Mutating a minibinder against a Stage 0 sporulation protein A homolog

The target is the Stage 0 sporulation protein A homolog from Clostridia.

Target sequence: MNVMNGYEAAEKIRELSADVPIVAMTADVIMGVRNKCEESGIYHYISKPFNPDQLIQIIKDIILENESTIDGDTTVLDRKLGLKNMGDNLELYLQVLEEYRNENQDTLERLETAVREKRYVHAAQIVHKVKGSSGSIGAKSLYDAAILLQKALDEENEDEIIPLHQRFAKLLKKLLEELM

Starting binder sequence: SKSKAELQIEAAAAMIEAAKNGEVDATEEDLEEFAKETKELEKEAEESGEVLINAFPPKGGVPIFIFFPP

Computed backbone of the complex, before any changes:
């Protein structure tokens, strides 16, 4: 009897469907696991052990996420809003965007480490800094995700931290790709 | 012969195809039953150390759950 690993299973499922949501149920959600999962087409995660309500919630979130993509808004950065926040000063706005990109090159890794080590006060400080700068440049969805994640970190609500961190990380990664 | 994971992937494939055709309509009761079933699979996955897969056939999509061994 051949034992199939989770990444091999995900690759086989991707051969059947390019876009079906795949959720990895794993004991440890760290950067190395996330990178390998993403190479196999896995973009959703839930920590073991879980309770059934967590499972139900992630299914509902996935369903709602799929519905929101119908509207066609795929960008994180609202440049019109960001420019307005900078008094319509284009040169300043472009400089602030470059500084944002440079300052946040390692933010995903730093946040992942802080959450993995259960340093929730430190993680909240990282998220708080990103929240402020994201709002300023016009990344509203990232700003909103940061508010929710910061609240979960402040409350040390581990069941909420995992999915909110995943959402925040996805948006920040996409924003950084948009700034290149 | 096919492994348990391979059989579960084939069952998921059938659900994926049914969801594309609009043949599956899942209720709140179906969601609650799926959650209970998946919790039982968590125990089985932990005891066996094997990758196990389950699929939920919701309207418009099918999330696939893969249990990674420790």
């Amino acid at each position: 009897m051949n034992v199939m690993n989770g990444y091999e299973a995900a690759e086989k499922i991707r051969e059947l469907s390019a876009d079906v949501p795949i959720v990895a149920m794993t004991a440890d959600v760290i950067m190395g696991v996330r990178n390998k999962c993403e190479e196999s087409g896995i973009y959703h995660y839930i920590s073991k052990p879980f309770n059934p309500d967590q499972l139900i919630q992630i299914i509902k979130d996935i369903i709602l996420e799929n519905e929101s993509t119908i509207d066609g808004d795929t960008t994180v950065l609202d440049r019109k809003l960001g420019l307005k926040n900078m008094g319509d000063n284009l040169e300043l706005y472009l400089q602030v965007l470059e500084e944002y990109r440079n300052e946040n090159q390692d933010t995903l890794e730093r946040l992942e480490t802080a959450v993995r080590e259960k340093r929730y006060v430190h993680a909240a400080q990282i998220v708080h800094k990103v929240k402020g700068s994201s709002g300023s440049i016009g990344a509203k969805s990232l700003y909103d995700a940061a508010i929710l994640l910061q609240k979960a970190l402040d409350e040390e609500n581990e069941d909420e931290i995992i999915p909110l961190h995943q959402r925040f990380a996805k948006l920040l990664k996409k924003l950084l790709e948009e700034l290149m | 012969s096919k492994s348990k994971a391979e059989l579960q992937i084939e069952a998921a494939a059938a659900m994926i195809e049914a969801a594309k055709n609009g043949e599956v309509d899942a209720t709140e009761e179906d969601l609650e039953e799926f959650a209970k079933e998946t919790k039982e699979l968590e125990k089985e996955a932990e005891e066996s150390g094997e990758v196990l897969i389950n699929a939920f056939p919701p309207k418009g999509g099918v999330p696939i759950f893969i249990f990674f061994p420790p």

All structures and binding changes here are computed predictions, not measurements.

1. What happens when the starting binder receives Leu31→Val in helix 2 and Ile66→Trp in strand 2? Result: Predicted affinity falls, and the starting design remains the incumbent. Binder Leu31 rests against target Ile56, Ile59 and Lys60, while binder Ile66 fits among target Ala9, Ala10, Ile13 and Ile22. The mutant cannot be placed reliably, so its contacts are unknown. Tryptophan may be too bulky for that pocket, but either mutation could be responsible.

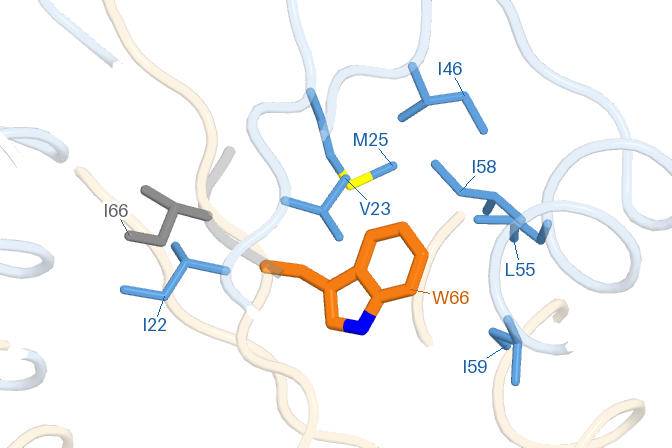
Ile66→Trp is shown near target Ile22, Val23, Met25 and Leu55, with the old side chain gray, the new one orange and target residues blue. Here and below, any dashes link polar atoms that lie close in one sampled model; the text goes by what most predictions agree on, which may be fewer bonds.

2. How does the binder fare with Leu31→Ile alone? Result: Predicted affinity is about the same, and the incumbent stays. Isoleucine meets target Ile56, Ile59 and Lys60 just as leucine does, suggesting that this patch accepts either shape of an equally large hydrophobic side chain.

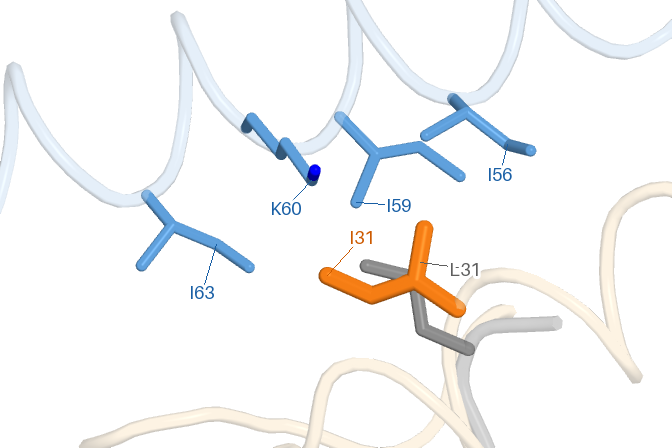
Leu31→Ile appears beside target Ile56, Ile59 and Lys60, with the old binder overlaid on the new pose.

3. What follows from shortening two binder side chains, with Glu42→Asp in helix 2 and Ile64→Val in strand 2? Result: The modelled interaction gets stronger, and this mutant becomes the incumbent. Aspartate keeps the contacts with target Lys48 and Phe50 and adds a salt bridge to the lysine. Binder Ile64 forms backbone hydrogen bonds with target Pro21 and Val23, whereas valine instead nestles against target Pro21, Ile59 and Ile62. The charge pairing, the new packing or both could account for the gain.

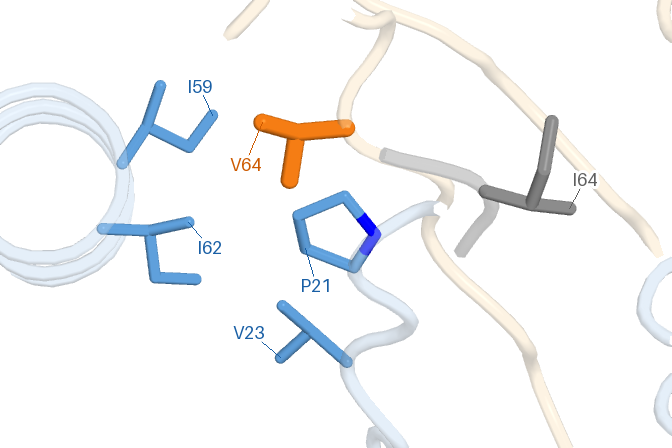
Ile64→Val appears among target Pro21, Val23, Ile59 and Ile62, with the old binder overlaid on the new pose.

4. What does Glu46→Tyr do in the binder's helix 2? Result: It is predicted to weaken binding and is dropped. The glutamate forms a salt bridge with target Lys48, which neutral tyrosine cannot replace. That loss is a plausible cause, although the mutant's placement is too uncertain to confirm it.

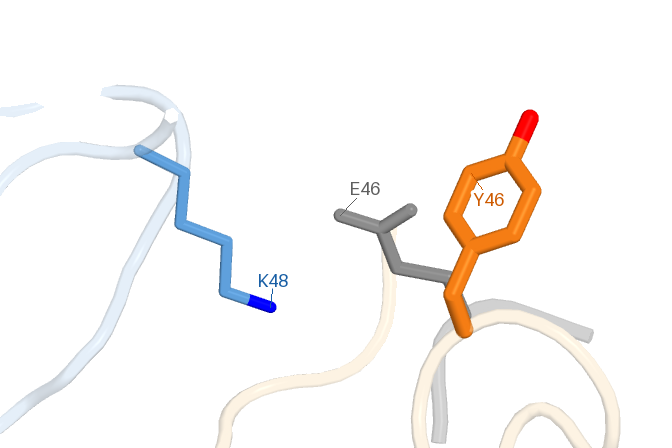
Glu46→Tyr is shown with target Lys48.

5. Does trimming a binder loop residue with Val51→Ala matter? Result: Predicted affinity decreases, so valine stays. It lies against target Gly6, where the lack of a side chain allows a close approach. Alanine may be too short to cover that spot, but there is no dependable model of the mutant complex.

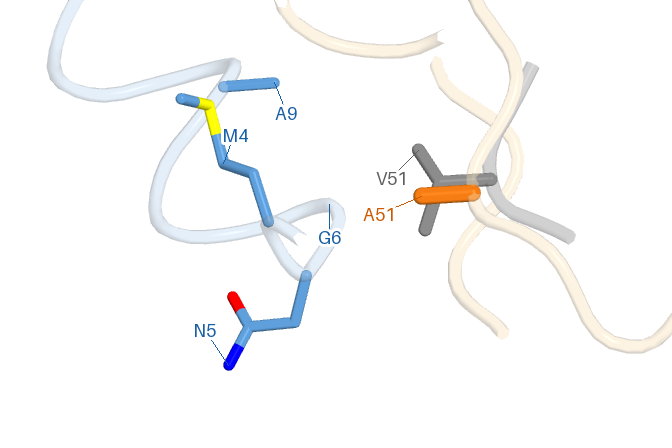
Val51→Ala is shown with target Met4, Asn5, Gly6 and Ala9.

6. What is the effect of Pro63→Ile in the binder's strand 2? Result: Predicted affinity rises sharply, giving a new incumbent. Proline only grazes target Val20 and Pro21, while isoleucine settles against target Ile59 and Ile62. The binder shifts: its Val64 gains a backbone hydrogen bond with target Pro21 and contact with target Ile13, and its Phe34 reaches target Leu55. Isoleucine probably helps both by covering hydrophobic surface and by suiting a strand better than proline. The salt bridge from binder Glu46 disappears, so it seems dispensable in this pose.

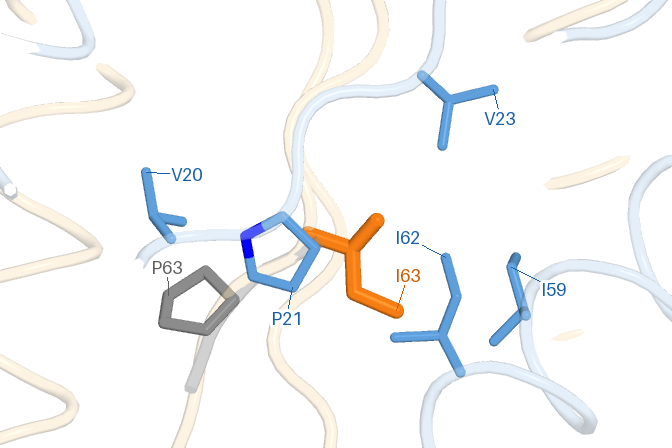
Pro63→Ile is shown with target Val20, Pro21, Ile59 and Ile62.

7. How does the binder respond to Ile16→Val in helix 1, Thr38→Ile in helix 2 and Phe65→Tyr in strand 2? Result: The mutant scores far below the incumbent. Binder residue 16 moves from target Ser17 to Val20, and binder residue 38 trades target Met25 for Phe50. Tyrosine keeps target Val23 and Ile59 but loses Met25 and Leu55. Its hydroxyl may be unwelcome on this nonpolar surface, though the three effects are not separated here.

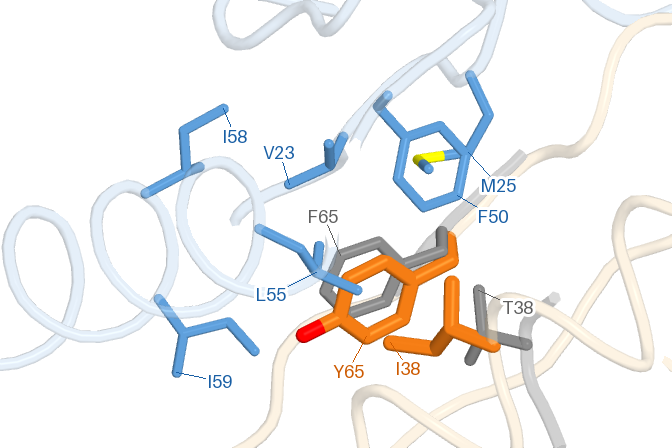
Phe65→Tyr and Thr38→Ile are shown with target Val23, Met25, Phe50, Leu55 and Ile59.

8. What if the binder takes Ala13→Leu in helix 1, along with Thr38→Val and Val51→Tyr? Result: The modelled interaction gets weaker, and none is kept. Leucine adds target Ile13 to alanine's contact with Leu16, valine adds target Phe50, and tyrosine stays on target Asn5 and Gly6. Elsewhere, binder Ile9 loses target Lys12 and binder Phe34 loses target Leu55. The added bulk may disturb neighbouring packing, but the contacts identify no clear cause.

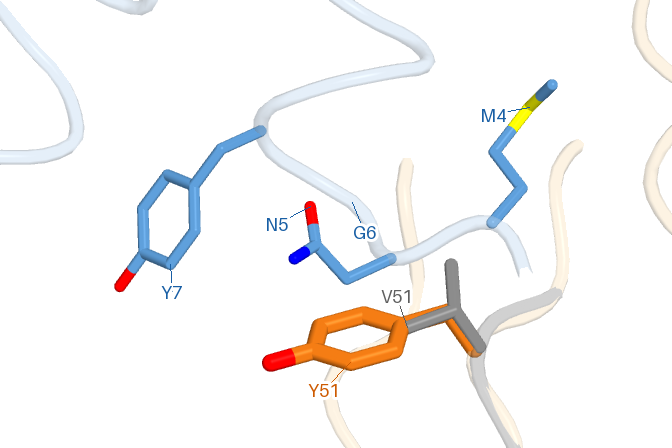
Val51→Tyr appears near target Asn5, Gly6 and Tyr7, with the old binder overlaid on the new pose.

9. What comes of pairing Asp42→Ser with Val62→Phe, in the binder loop before strand 2? Result: Predicted affinity falls steeply, and the incumbent stands. Serine still touches target Phe50 but gives up both packing and the salt bridge with target Lys48. Binder residue 62 leaves target Val20 for target Ile63. Losing the charge may matter even though binder Glu46 pairs with the lysine again, but the larger loop residue could also contribute.

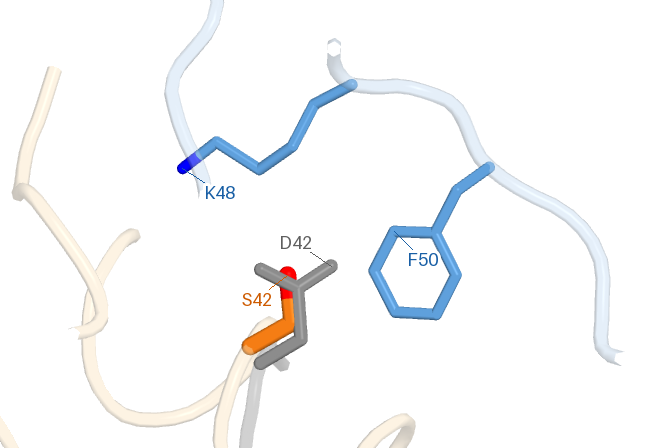
Asp42→Ser is shown with target Lys48 and Phe50.

10. How do Ala35→Tyr and Thr38→Asn in the binder's helix 2 perform together with Val64→Ile? Result: They are predicted to strengthen binding, and all three enter the incumbent. Alanine touches only target Ile56, whereas tyrosine spreads across target Phe50, Asn51, Pro52 and Leu55. Asparagine meets target Phe50 in place of Met25 and Leu55. Isoleucine retains the backbone pairing and adds target Val20 and Ile22. Fuller surface coverage is a reasonable explanation, but no single mutation can take the credit.

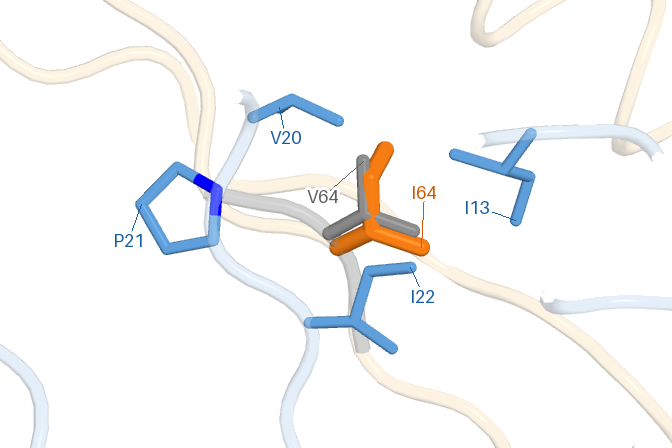
Val64→Ile is shown with target Ile13, Val20, Pro21 and Ile22.

11. What happens with Tyr35→Trp and the binder loop mutations Ser3→His and Val62→Ile? Result: This mutant scores below the incumbent. Binder residue 3 has no consistent partner either way, and residue 62 still only brushes target Val20 and Pro21. Tryptophan meets the same residues as tyrosine, but target Phe50 loses its contact with binder Asn38 and its backbone hydrogen bond from binder Lys39. The larger ring may be nudging these helix neighbours away, though it is not tested alone.

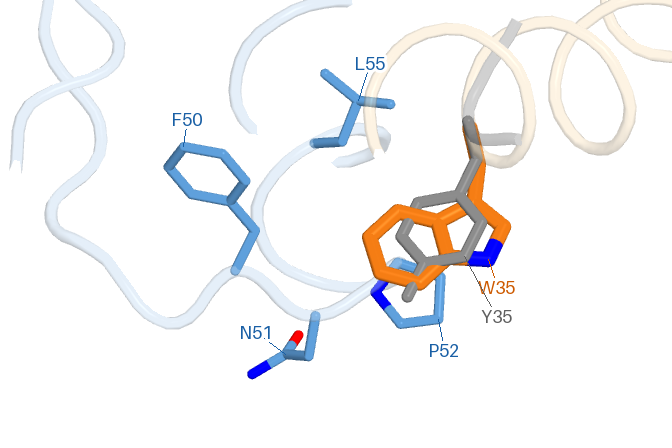
Tyr35→Trp is shown with target Phe50, Asn51, Pro52 and Leu55.

12. What do Phe67→Asn and Phe68→Tyr do where the binder's strand 2 ends? Result: Predicted affinity decreases, so both phenylalanines stay. Asparagine exchanges packing against target Met25 for a hydrogen bond to target Lys48. Tyrosine keeps the backbone hydrogen bonds and target Gly6, Tyr7, Ala24 and Thr26, but loses target Ile42. The new polar bond apparently does not repay the lost hydrophobic contacts.

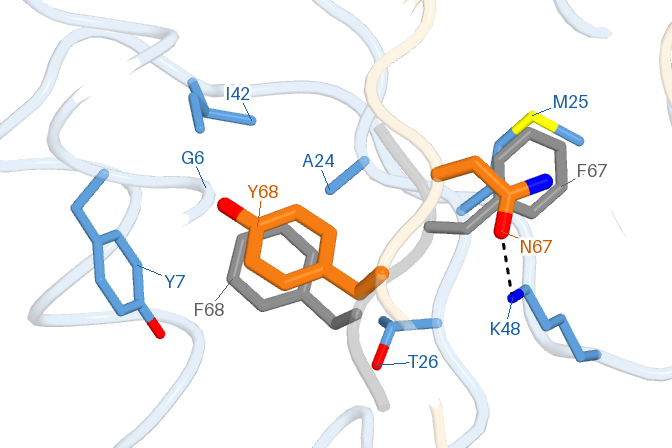
Phe68→Tyr and Phe67→Asn are shown with target Tyr7, Met25, Ile42 and Lys48.

13. What does the binder mutation Phe65→Tyr do on its own? Result: The modelled interaction weakens, and phenylalanine is retained. The ring still meets target Val23, Met25 and Leu55 but no longer Ile59. Since only a hydroxyl is added, the likely cost is placing a polar group in a hydrophobic site. This fits mutant 7, without establishing how much of that larger loss comes from tyrosine.

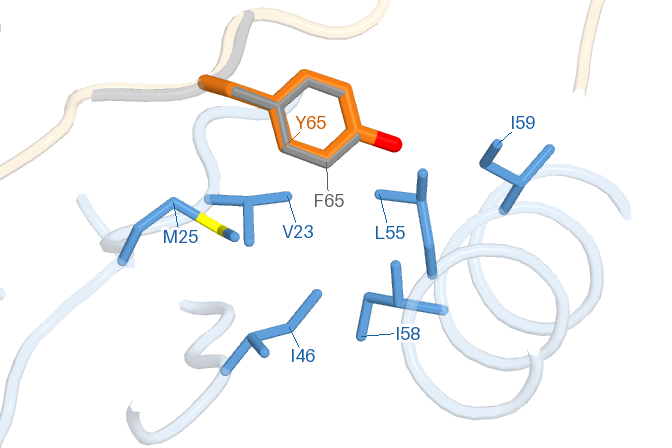
Phe65→Tyr is shown with target Val23, Met25, Leu55 and Ile59.

14. How does a binder carrying Ile64→Val, Phe65→Lys and Phe68→Ile compare? Result: It scores far below the incumbent. Valine loses target Val20 and Ile22, lysine loses target Val23 and Ile59, and isoleucine loses target Ala24 and Ile42. Backbone pairing largely persists, which points toward the side chains. A charge on the hydrophobic face is a likely liability, though thinner packing at the other positions may add to it.

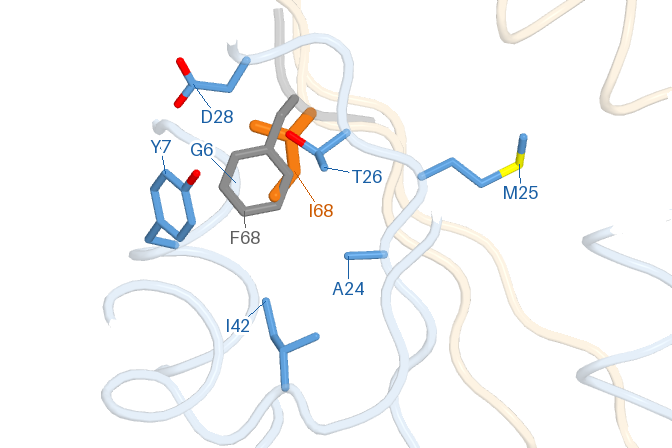
Phe68→Ile is shown with target Gly6, Tyr7, Ala24, Thr26 and Ile42.

15. What is the effect of Pro58→Lys in the loop between the binder's strands? Result: Predicted affinity falls, and the incumbent is unchanged. Lysine keeps proline's contact with target Ile63 and adds target Pro21, while binder Ile64 loses target Val20. Proline's rigidity may help position the adjoining strand, but the contacts alone do not settle this.

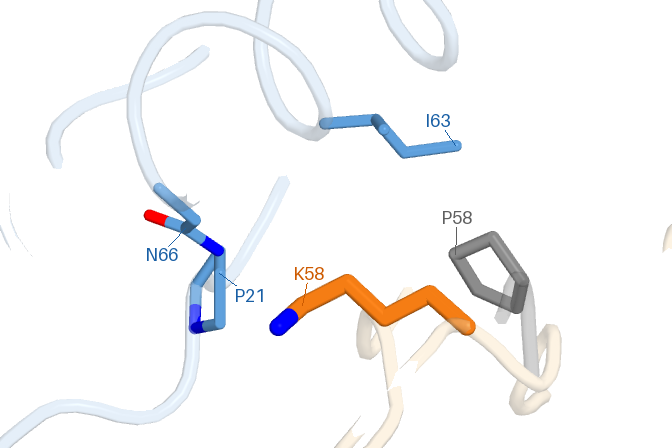
Pro58→Lys appears near target Pro21, Ile63 and Asn66, with the old binder overlaid on the new pose.

The best design overall is mutant 10, which scores far above the start and has a confidently predicted interface. It carries Ala35→Tyr, Thr38→Asn, Glu42→Asp and Pro63→Ile, with position 64 restored to isoleucine.

Final binder sequence: SKSKAELQIEAAAAMIEAAKNGEVDATEEDLEEFYKENKELDKEAEESGEVLINAFPPKGGVIIFIFFPP

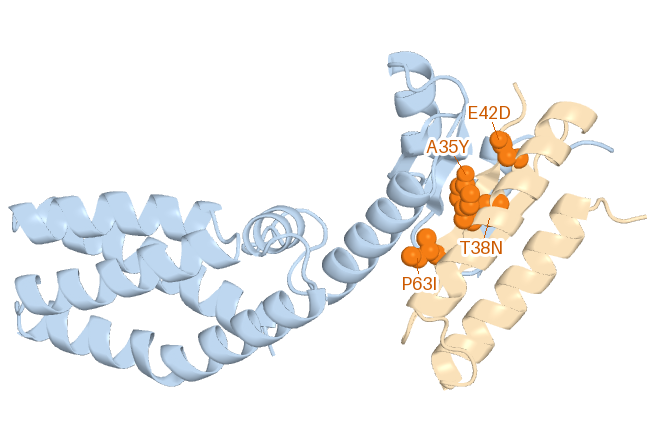
The final complex has the target in pale blue and the binder in pale orange, with side chains that differ from the start as orange spheres.

Against this target, the predictions favor a hydrophobic binder strand whose backbone pairs with target Pro21, Val23 and Met25. On one side, binder Ile63 and Phe65 cover the surface around target Ile59, and single mutations support both choices. On the other, binder Ile64 and Ile66 meet target Ile13 and Ile22, although valine at binder position 64 also appears in improved designs. Binder Phe67 and Phe68 extend the nonpolar contact.

Along the binder's helix 2, the favored design has leucine at 31 (isoleucine does about as well), Phe34 against target Leu55 and Ile59, Tyr35 and Asn38 by target Phe50, and Asp42 paired with target Lys48. Support for the last three comes only from combined mutations. In the binder's loops, Val51 and Pro58 are worth keeping.

The predictions disfavor proline at binder position 63 and a polar group at 65. More tentatively, they argue against tryptophan at 35 or 66, added polarity at 67 and 68, and removal of the negative charge at 42.